Target, an HTH crp-type domain-containing protein from Scardovia inopinata (possibly a single domain of it): MPKVEDRLTAFFTDLANKNQSSRVHLPISLSELASYLGTSPETLSRQMTLAAQEGRIIKLGRGNYQVKR

Starting binder, a nanobody, numbered sequentially along its chain: QVQLVESGGGLVQAGGSLRLSCAASGLTSSIIVMGWFRQAPGKEREFVAAITNRDRINYADSVKGRFTISRDNSKNTQYLQMNSLKPEDTAVYYCAADVYDGGSDDPGPTYWGQGTQVTVSS

The site spans the target's helix from Ser45 to Glu54 and the following strands and loop. The binder's CDR1 and CDR2 meet the end of that helix, its framework Phe37 and Phe47 rest against the target's Leu60, and CDR3 reaches the target's Ser45, Thr49, Lys59 and Arg62.

All structures and binding effects here are predictions from computer-built interfaces, not measurements. Each round alters the baseline, the best design so far, and its replacements are kept only if they improve on it. In every contact described, the binder residue comes first and its target partner second.

## Round 1: Along CDR3

Asp101 grazes Lys59, Ser104 grazes Leu30, and Pro109 lies at the edge of Lys59 and Leu60. Does Asp101Tyr + Ser104Met + Pro109Asp bring about stronger predicted binding than the baseline's?

No, it weakens. Tyr101 packs against Met48, Thr49 and Lys59, and Met104 against Pro41, while Arg54 loses its packing with Glu54. The added contacts evidently do not pay for the changes.

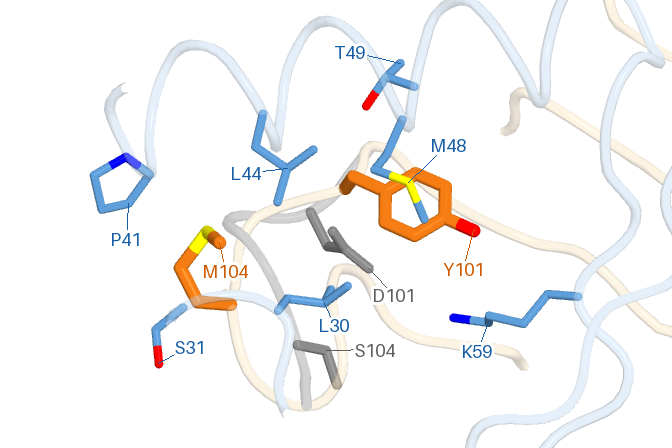
Asp101Tyr and Ser104Met near the target's Pro41, Met48 and Lys59, with old side chains gray, new ones orange and target residues blue. Throughout, dashed lines are the polar contacts of just the one model drawn; the text follows the consensus of the predictions, so the two can differ.

## Round 2: CDR1 and CDR3

Ile32 rests against Gln53, Tyr100 covers Thr49 and hydrogen-bonds to Gln53, and Gly108 skims Lys59 to Gly61. Weaker or stronger in the model: the binder with Ile32Arg + Tyr100Glu + Gly108Val?

Much weaker, with no reliable pose. Charging two packing residues may be costly, as may crowding position 108.

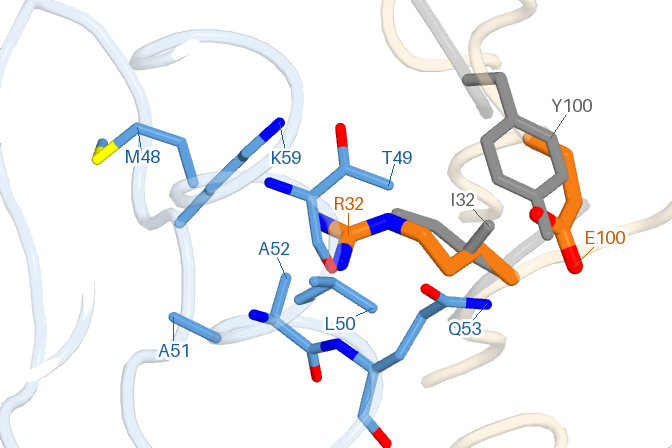
Ile32Arg and Tyr100Glu, overlaid on the baseline pose, near the target's Thr49 and Gln53.

## Round 3: An arginine and a Pro-Gly pair

Arg56 leans on Glu54. Pro107 packs against Lys59 and Tyr65 and bonds backbone to backbone with Gly61, while Gly108 barely makes contact. Is the Arg56Leu + Pro107Leu + Gly108Ala variant a stronger predicted binder?

No, far weaker, and its placement is uncertain. Removing a positive charge beside the target's Glu54 could contribute, as could reshaping CDR3.

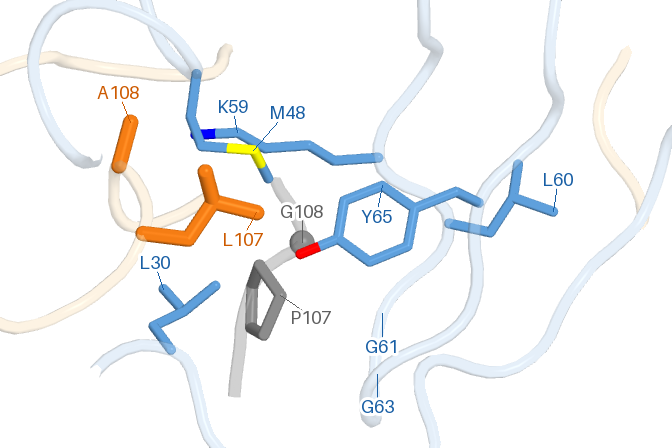
Pro107Leu and Gly108Ala, overlaid on the baseline pose, near the target's Lys59, Gly61 and Tyr65.

## Round 4: Position 107

Pro107 still meets Lys59, Gly61 and Tyr65. Does Pro107Asp alone strengthen predicted binding?

Yes, and it enters the baseline. Asp107 only brushes Gly61 and Arg62, so direct contacts do not explain the gain. A negative charge may suit the neighborhood of the target's Lys59 and Arg62.

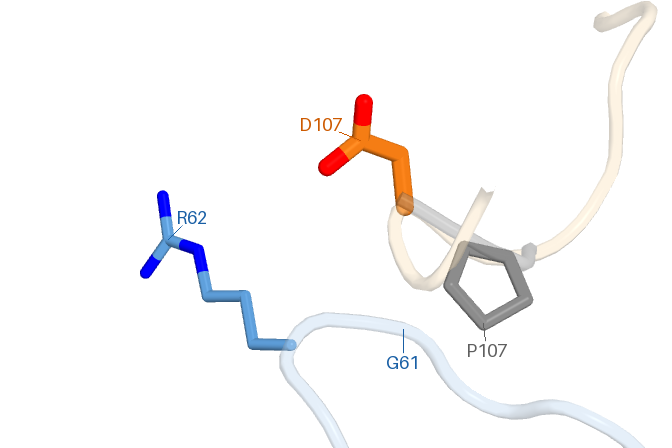
Pro107Asp, with the old binder overlaid, beside the target's Gly61 and Arg62.

## Round 5: Position 104

Ser104 now has no consistent partner. Weaker or stronger, as modelled: the binder with Ser104Gly?

Neither, so the serine stays. Gly104 grazes Leu30, and Gly102 loses a backbone hydrogen bond to Ser45. The serine side chain seems to contribute little here.

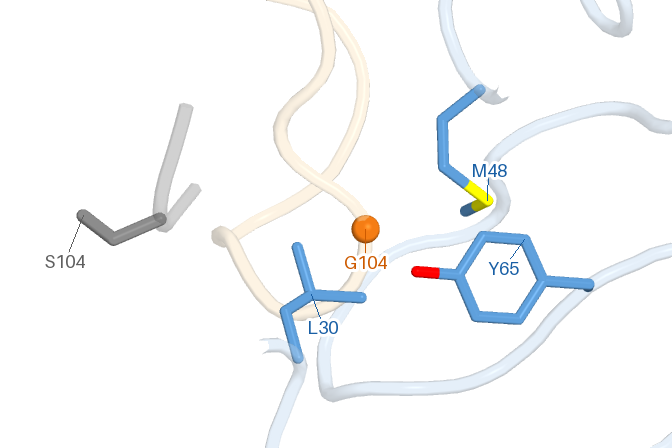
Ser104Gly, with the old binder overlaid, near the target's Leu30, Met48 and Tyr65.

## Round 6: Around the helix end

Ile32, Thr52 and Arg54 all press against Gln53. Thr52 also hydrogen-bonds to its backbone, and Arg54 forms a salt bridge with Glu54. Is Ile32Phe + Thr52Gln + Arg54His expected to bind more strongly?

No, far more weakly, and no dependable pose emerges. Larger residues may crowd the helix end, and mostly neutral histidine is a poor substitute in a salt bridge.

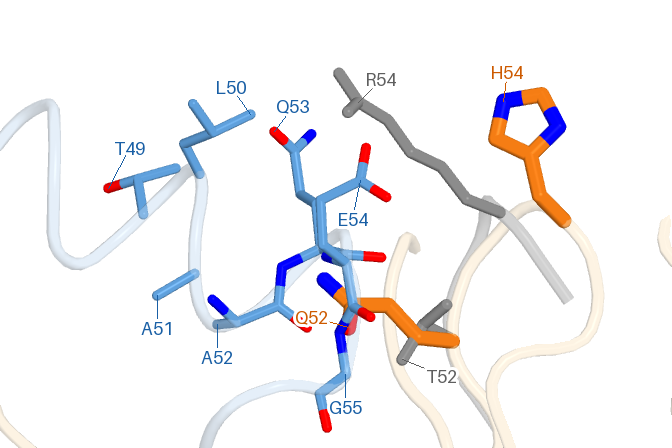
Thr52Gln and Arg54His, overlaid on the baseline pose, beside the target's Gln53 and Glu54.

## Round 7: Position 98

Asp98 makes a salt bridge with Lys59. Does Asp98Ala bring about stronger computed binding?

No, it weakens sharply, leaving no convincing pose. This lone replacement suggests that position 98 needs a side chain long or polar enough to engage the lysine.

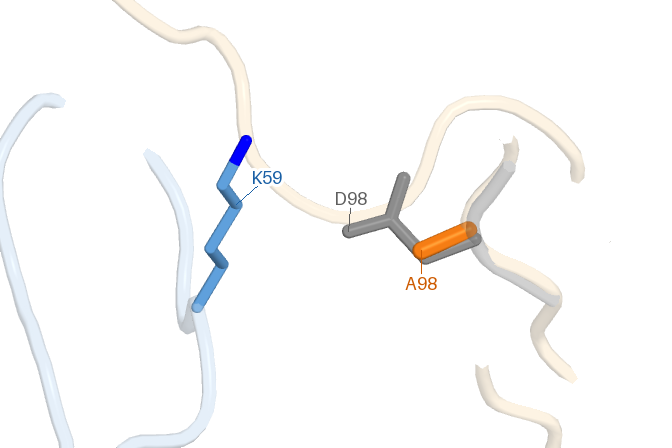
Asp98Ala opposite the target's Lys59.

## Round 8: CDR2 and position 108

Ile57 makes a backbone hydrogen bond to Lys68, Asn58 bonds to the Gly55 backbone and packs against Ile58, and Gly108 skims Lys59 to Gly61. Weaker or stronger by prediction: Ile57Met + Asn58Ser + Gly108Asp?

Much weaker. Met57 keeps its bond and Asp108 gains one to the Arg62 backbone, but Ser58 loses both of asparagine's contacts. Serine may simply be too short.

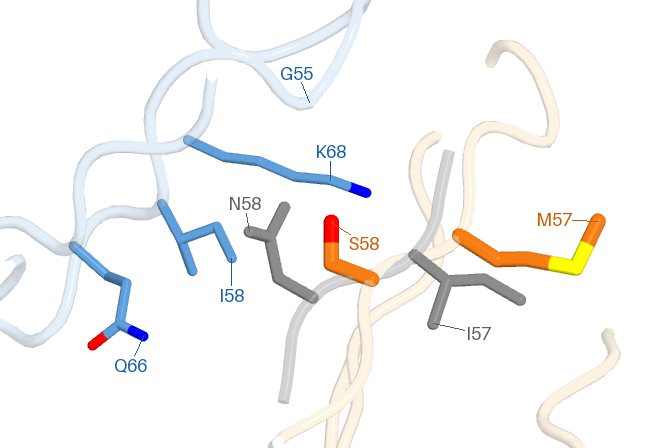
Asn58Ser and Ile57Met near the target's Gly55, Ile58 and Lys68.

## Round 9: Position 52

Thr52 packs against Gln53 and hydrogen-bonds to its backbone. Is the Thr52Arg variant a stronger binder in the model?

No, far weaker, with no trustworthy placement. A long, charged side chain probably cannot fit where a small hydroxyl meets the helix end.

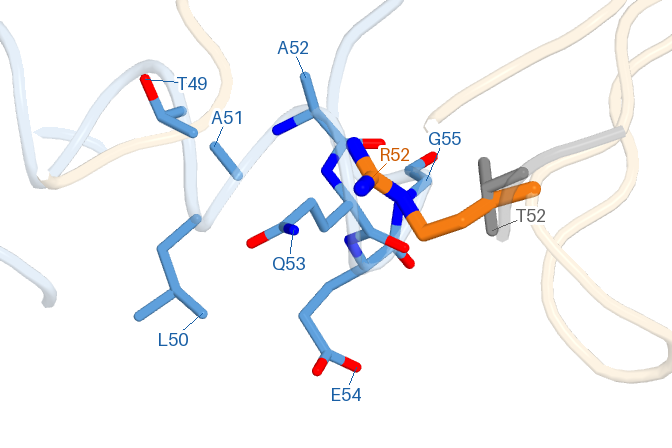
Thr52Arg, overlaid on the baseline pose, beside the target's Ala52 to Gly55.

## Round 10: Positions 56 and 58

Arg56 forms a salt bridge with Glu54, while Asn58 holds the Gly55 backbone and touches Ile58. Does Arg56Tyr + Asn58Trp strengthen predicted binding?

No, it weakens greatly, and the pose is unresolved. The rings remove a charge pair and probably crowd a short polar contact.

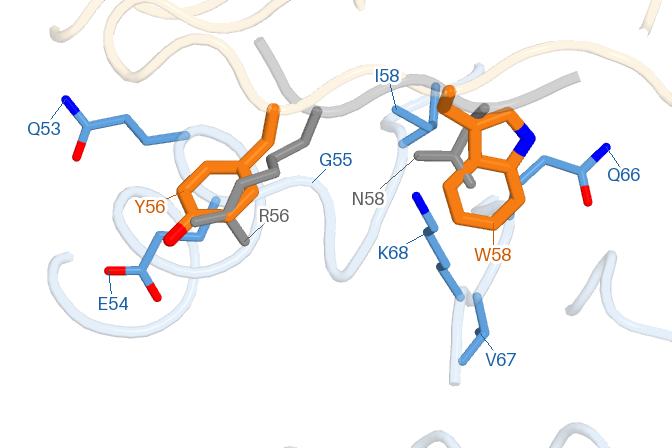
Asn58Trp and Arg56Tyr near the target's Glu54, Gly55 and Ile58.

## Round 11: Positions 52 and 98

Thr52 bonds to the Gln53 backbone, and Asp98 pairs with Lys59. Weaker or stronger, as computed: the binder with Thr52Ser + Asp98Gln?

Stronger, and both replacements join the baseline. Ser52 preserves threonine's contacts, Gln98 packs against Lys59, and Arg56 gains contact with Gly55. Neither replacement can be credited alone, but the charge at 98 appears dispensable if the side chain still reaches the lysine.

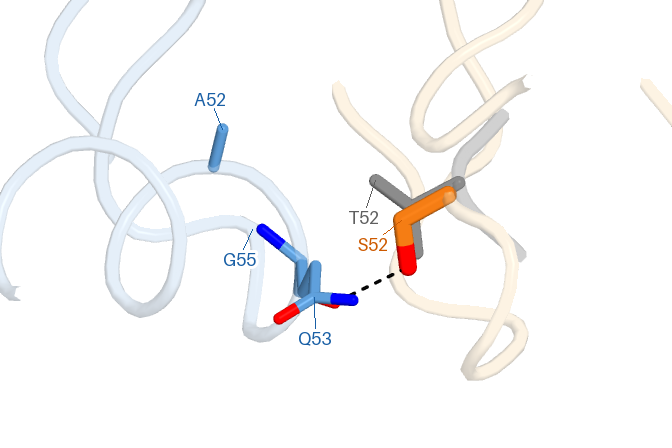
Thr52Ser beside the target's Ala52, Gln53 and Gly55.

## Round 12: Position 105

Asp105 lies against Leu30 and shares a backbone hydrogen bond with Gly63. Is Asp105Ser a stronger predicted binder?

No, about equivalent, so it is set aside. Ser105 bonds through its backbone to Lys59, while Asp106 takes over contact with Leu30 and Gly63. The loop seems to trade one arrangement for another.

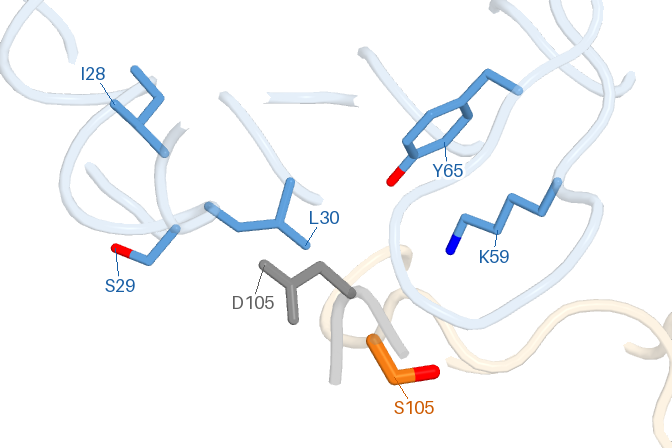
Asp105Ser near the target's Leu30, Lys59 and Tyr65.

## Round 13: Across two loops

Ser52 holds the Gln53 backbone, Tyr59 grazes Gln66, and Asp105 meets Leu30 and Gly63. Does Ser52Asp + Tyr59Arg + Asp105Val bring about stronger modelled binding?

No, far weaker binding, without a credible pose. Asp52 is one suspect: it cannot normally donate a side-chain hydrogen bond, and it brings negative charge near the target's Glu54.

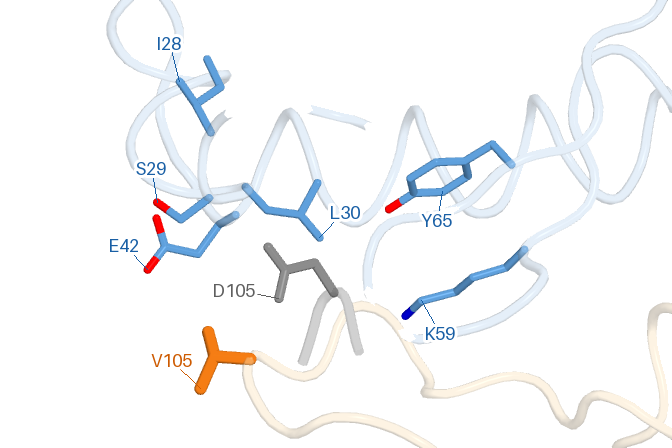
Asp105Val, overlaid on the baseline pose, near the target's Leu30 and Tyr65.

## Round 14: Positions 100 and 108

Tyr100 covers Thr49 and bonds to Gln53, while Gly108 skims Lys59 to Gly61. Weaker or stronger in prediction: Tyr100Ser + Gly108Met?

Weaker. Ser100 has no lasting contact, while Met108 reaches Ala52 and makes a backbone bond to Lys59. The binder shifts, and Phe47 leaves Gln66. Methionine's packing apparently does not make up for these losses.

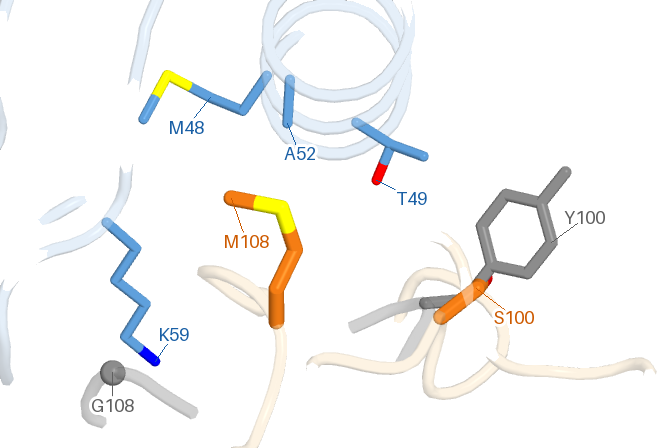
Gly108Met and Tyr100Ser, with the old binder overlaid, near the target's Thr49, Ala52 and Lys59.

## Round 15: Positions 50 and 105

Ala50 touches Ile58, and Asp105 meets Leu30 and Gly63. Is the Ala50Val + Asp105Leu variant expected to be stronger?

No, much weaker. Val50 retains Ile58, and Leu105 packs broadly around Leu30, Pro41 and Leu44. However, the pose moves and Phe47 loses Ile58 and Leu60, so the new hydrophobic patch may come at the framework's expense.

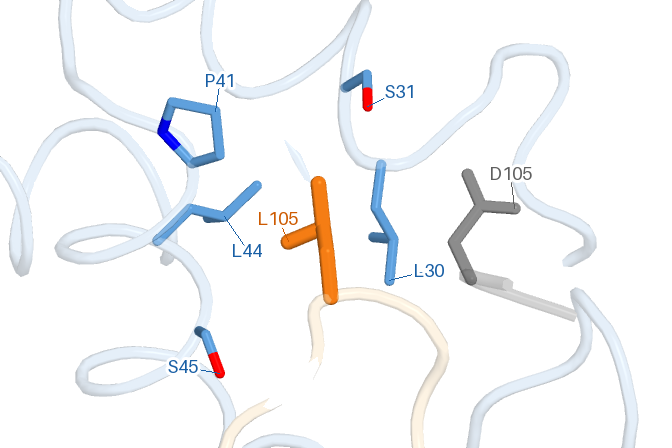
Asp105Leu, with the old binder overlaid, among the target's Leu30, Pro41 and Leu44.

## Round 16: The edges of CDR3

Asp101 brushes Ser45, Thr49 and Lys59, Gly102 brushes Ser45, and Pro109 brushes Lys59 and Leu60. Does Asp101Asn + Gly102Tyr + Pro109Ser strengthen computed binding?

No, it roughly matches the baseline, which stays. None of the new residues holds a contact. The pose shifts, with Val33 gaining Ile58 and Phe47 losing Leu60, and such exchanges may cancel out.

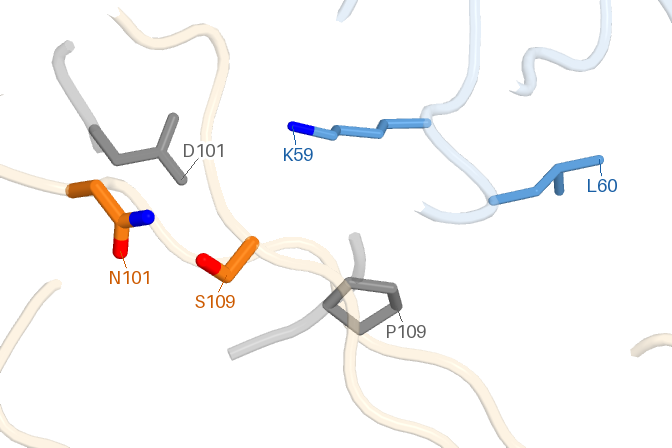
Asp101Asn and Pro109Ser near the target's Lys59 and Leu60.

## Round 17: Positions 52 and 105

Ser52 bonds to the Gln53 backbone, and Asp105 meets Leu30 and Gly63. Weaker or stronger, as predicted: Ser52Gly + Asp105Asn?

Far weaker. Asn105 packs against Leu30 and Tyr65, but Gly52 has no hydroxyl to bond with. Val33 loses Ala52, and the binder's Arg56 approaches the target's own Arg56. The missing bond and this repulsion are plausible causes.

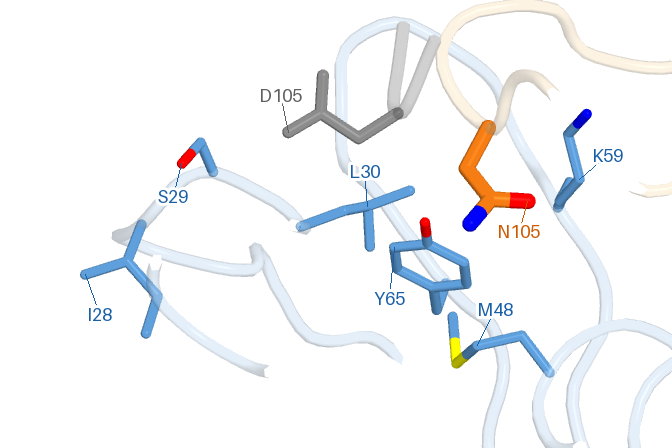
Asp105Asn near the target's Leu30 and Tyr65.

## Round 18: Positions 52, 105 and 110

Ser52 holds Gln53, Asp105 meets Leu30 and Gly63, and Thr110 has no regular partner. Is Ser52Thr + Asp105Ser + Thr110Val a stronger predicted binder?

Yes, stronger, and all three are kept. Thr52 preserves the hydrogen bond, Ser105 makes only glancing contacts, and Val110 packs against Lys59 and Leu60 as the pose shifts. Since Asp105Ser alone was neutral, valine's nonpolar contact is an attractive explanation, though it is never tested separately.

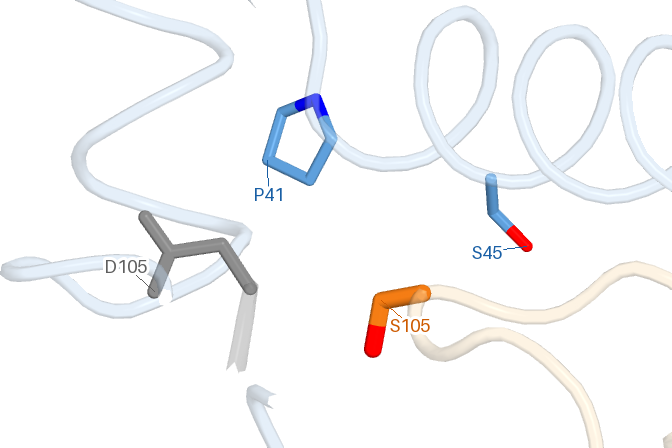
Asp105Ser, with the old binder overlaid, near the target's Pro41 and Ser45.

## What this target wants

The best design carries Asp98Gln + Asp105Ser + Pro107Asp + Thr110Val and is predicted to bind far better than the start, with a confidently modelled interface: QVQLVESGGGLVQAGGSLRLSCAASGLTSSIIVMGWFRQAPGKEREFVAAITNRDRINYADSVKGRFTISRDNSKNTQYLQMNSLKPEDTAVYYCAAQVYDGGSSDDGPVYWGQGTQVTVSS

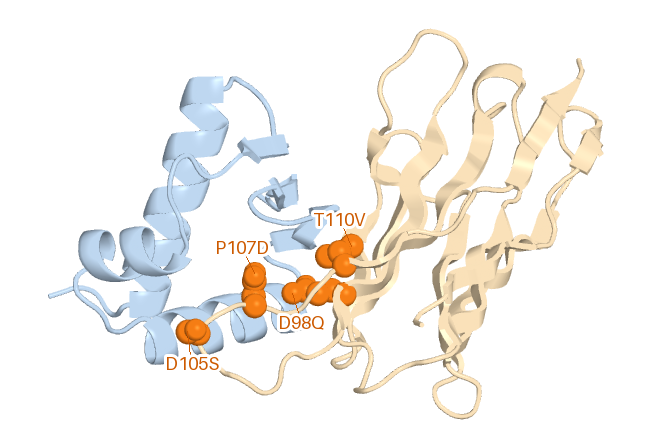
The final complex, with the target pale blue, the binder pale orange and side chains that differ from the start as orange spheres.

At the target's helix end, the predictions favor a small hydroxyl residue, serine or threonine, at binder position 52 to bond with the Gln53 backbone. They also favor keeping Arg54 and Arg56 against Glu54, Asn58 against Gly55, and Tyr100 over Thr49, although these four were only ever changed in combination.

The target's Lys59 and Leu60 form the other center. Gln98 reaches the lysine, and Asp107 forms a salt bridge with it in the final pose, as Asp106 does with Arg62. Nonpolar Val110, Phe37 and Trp112 cover Leu60, and Phe47 covers Ile58.

The predictions argue against bulk, charge or glycine at binder position 52, and against alanine at 98. Every variant that replaces Gly108 or puts a hydrophobic residue at 105 also fares worse, though always alongside other replacements. Extra CDR3 packing is a poor bargain in these models when it displaces the contacts already holding the helix end and strands.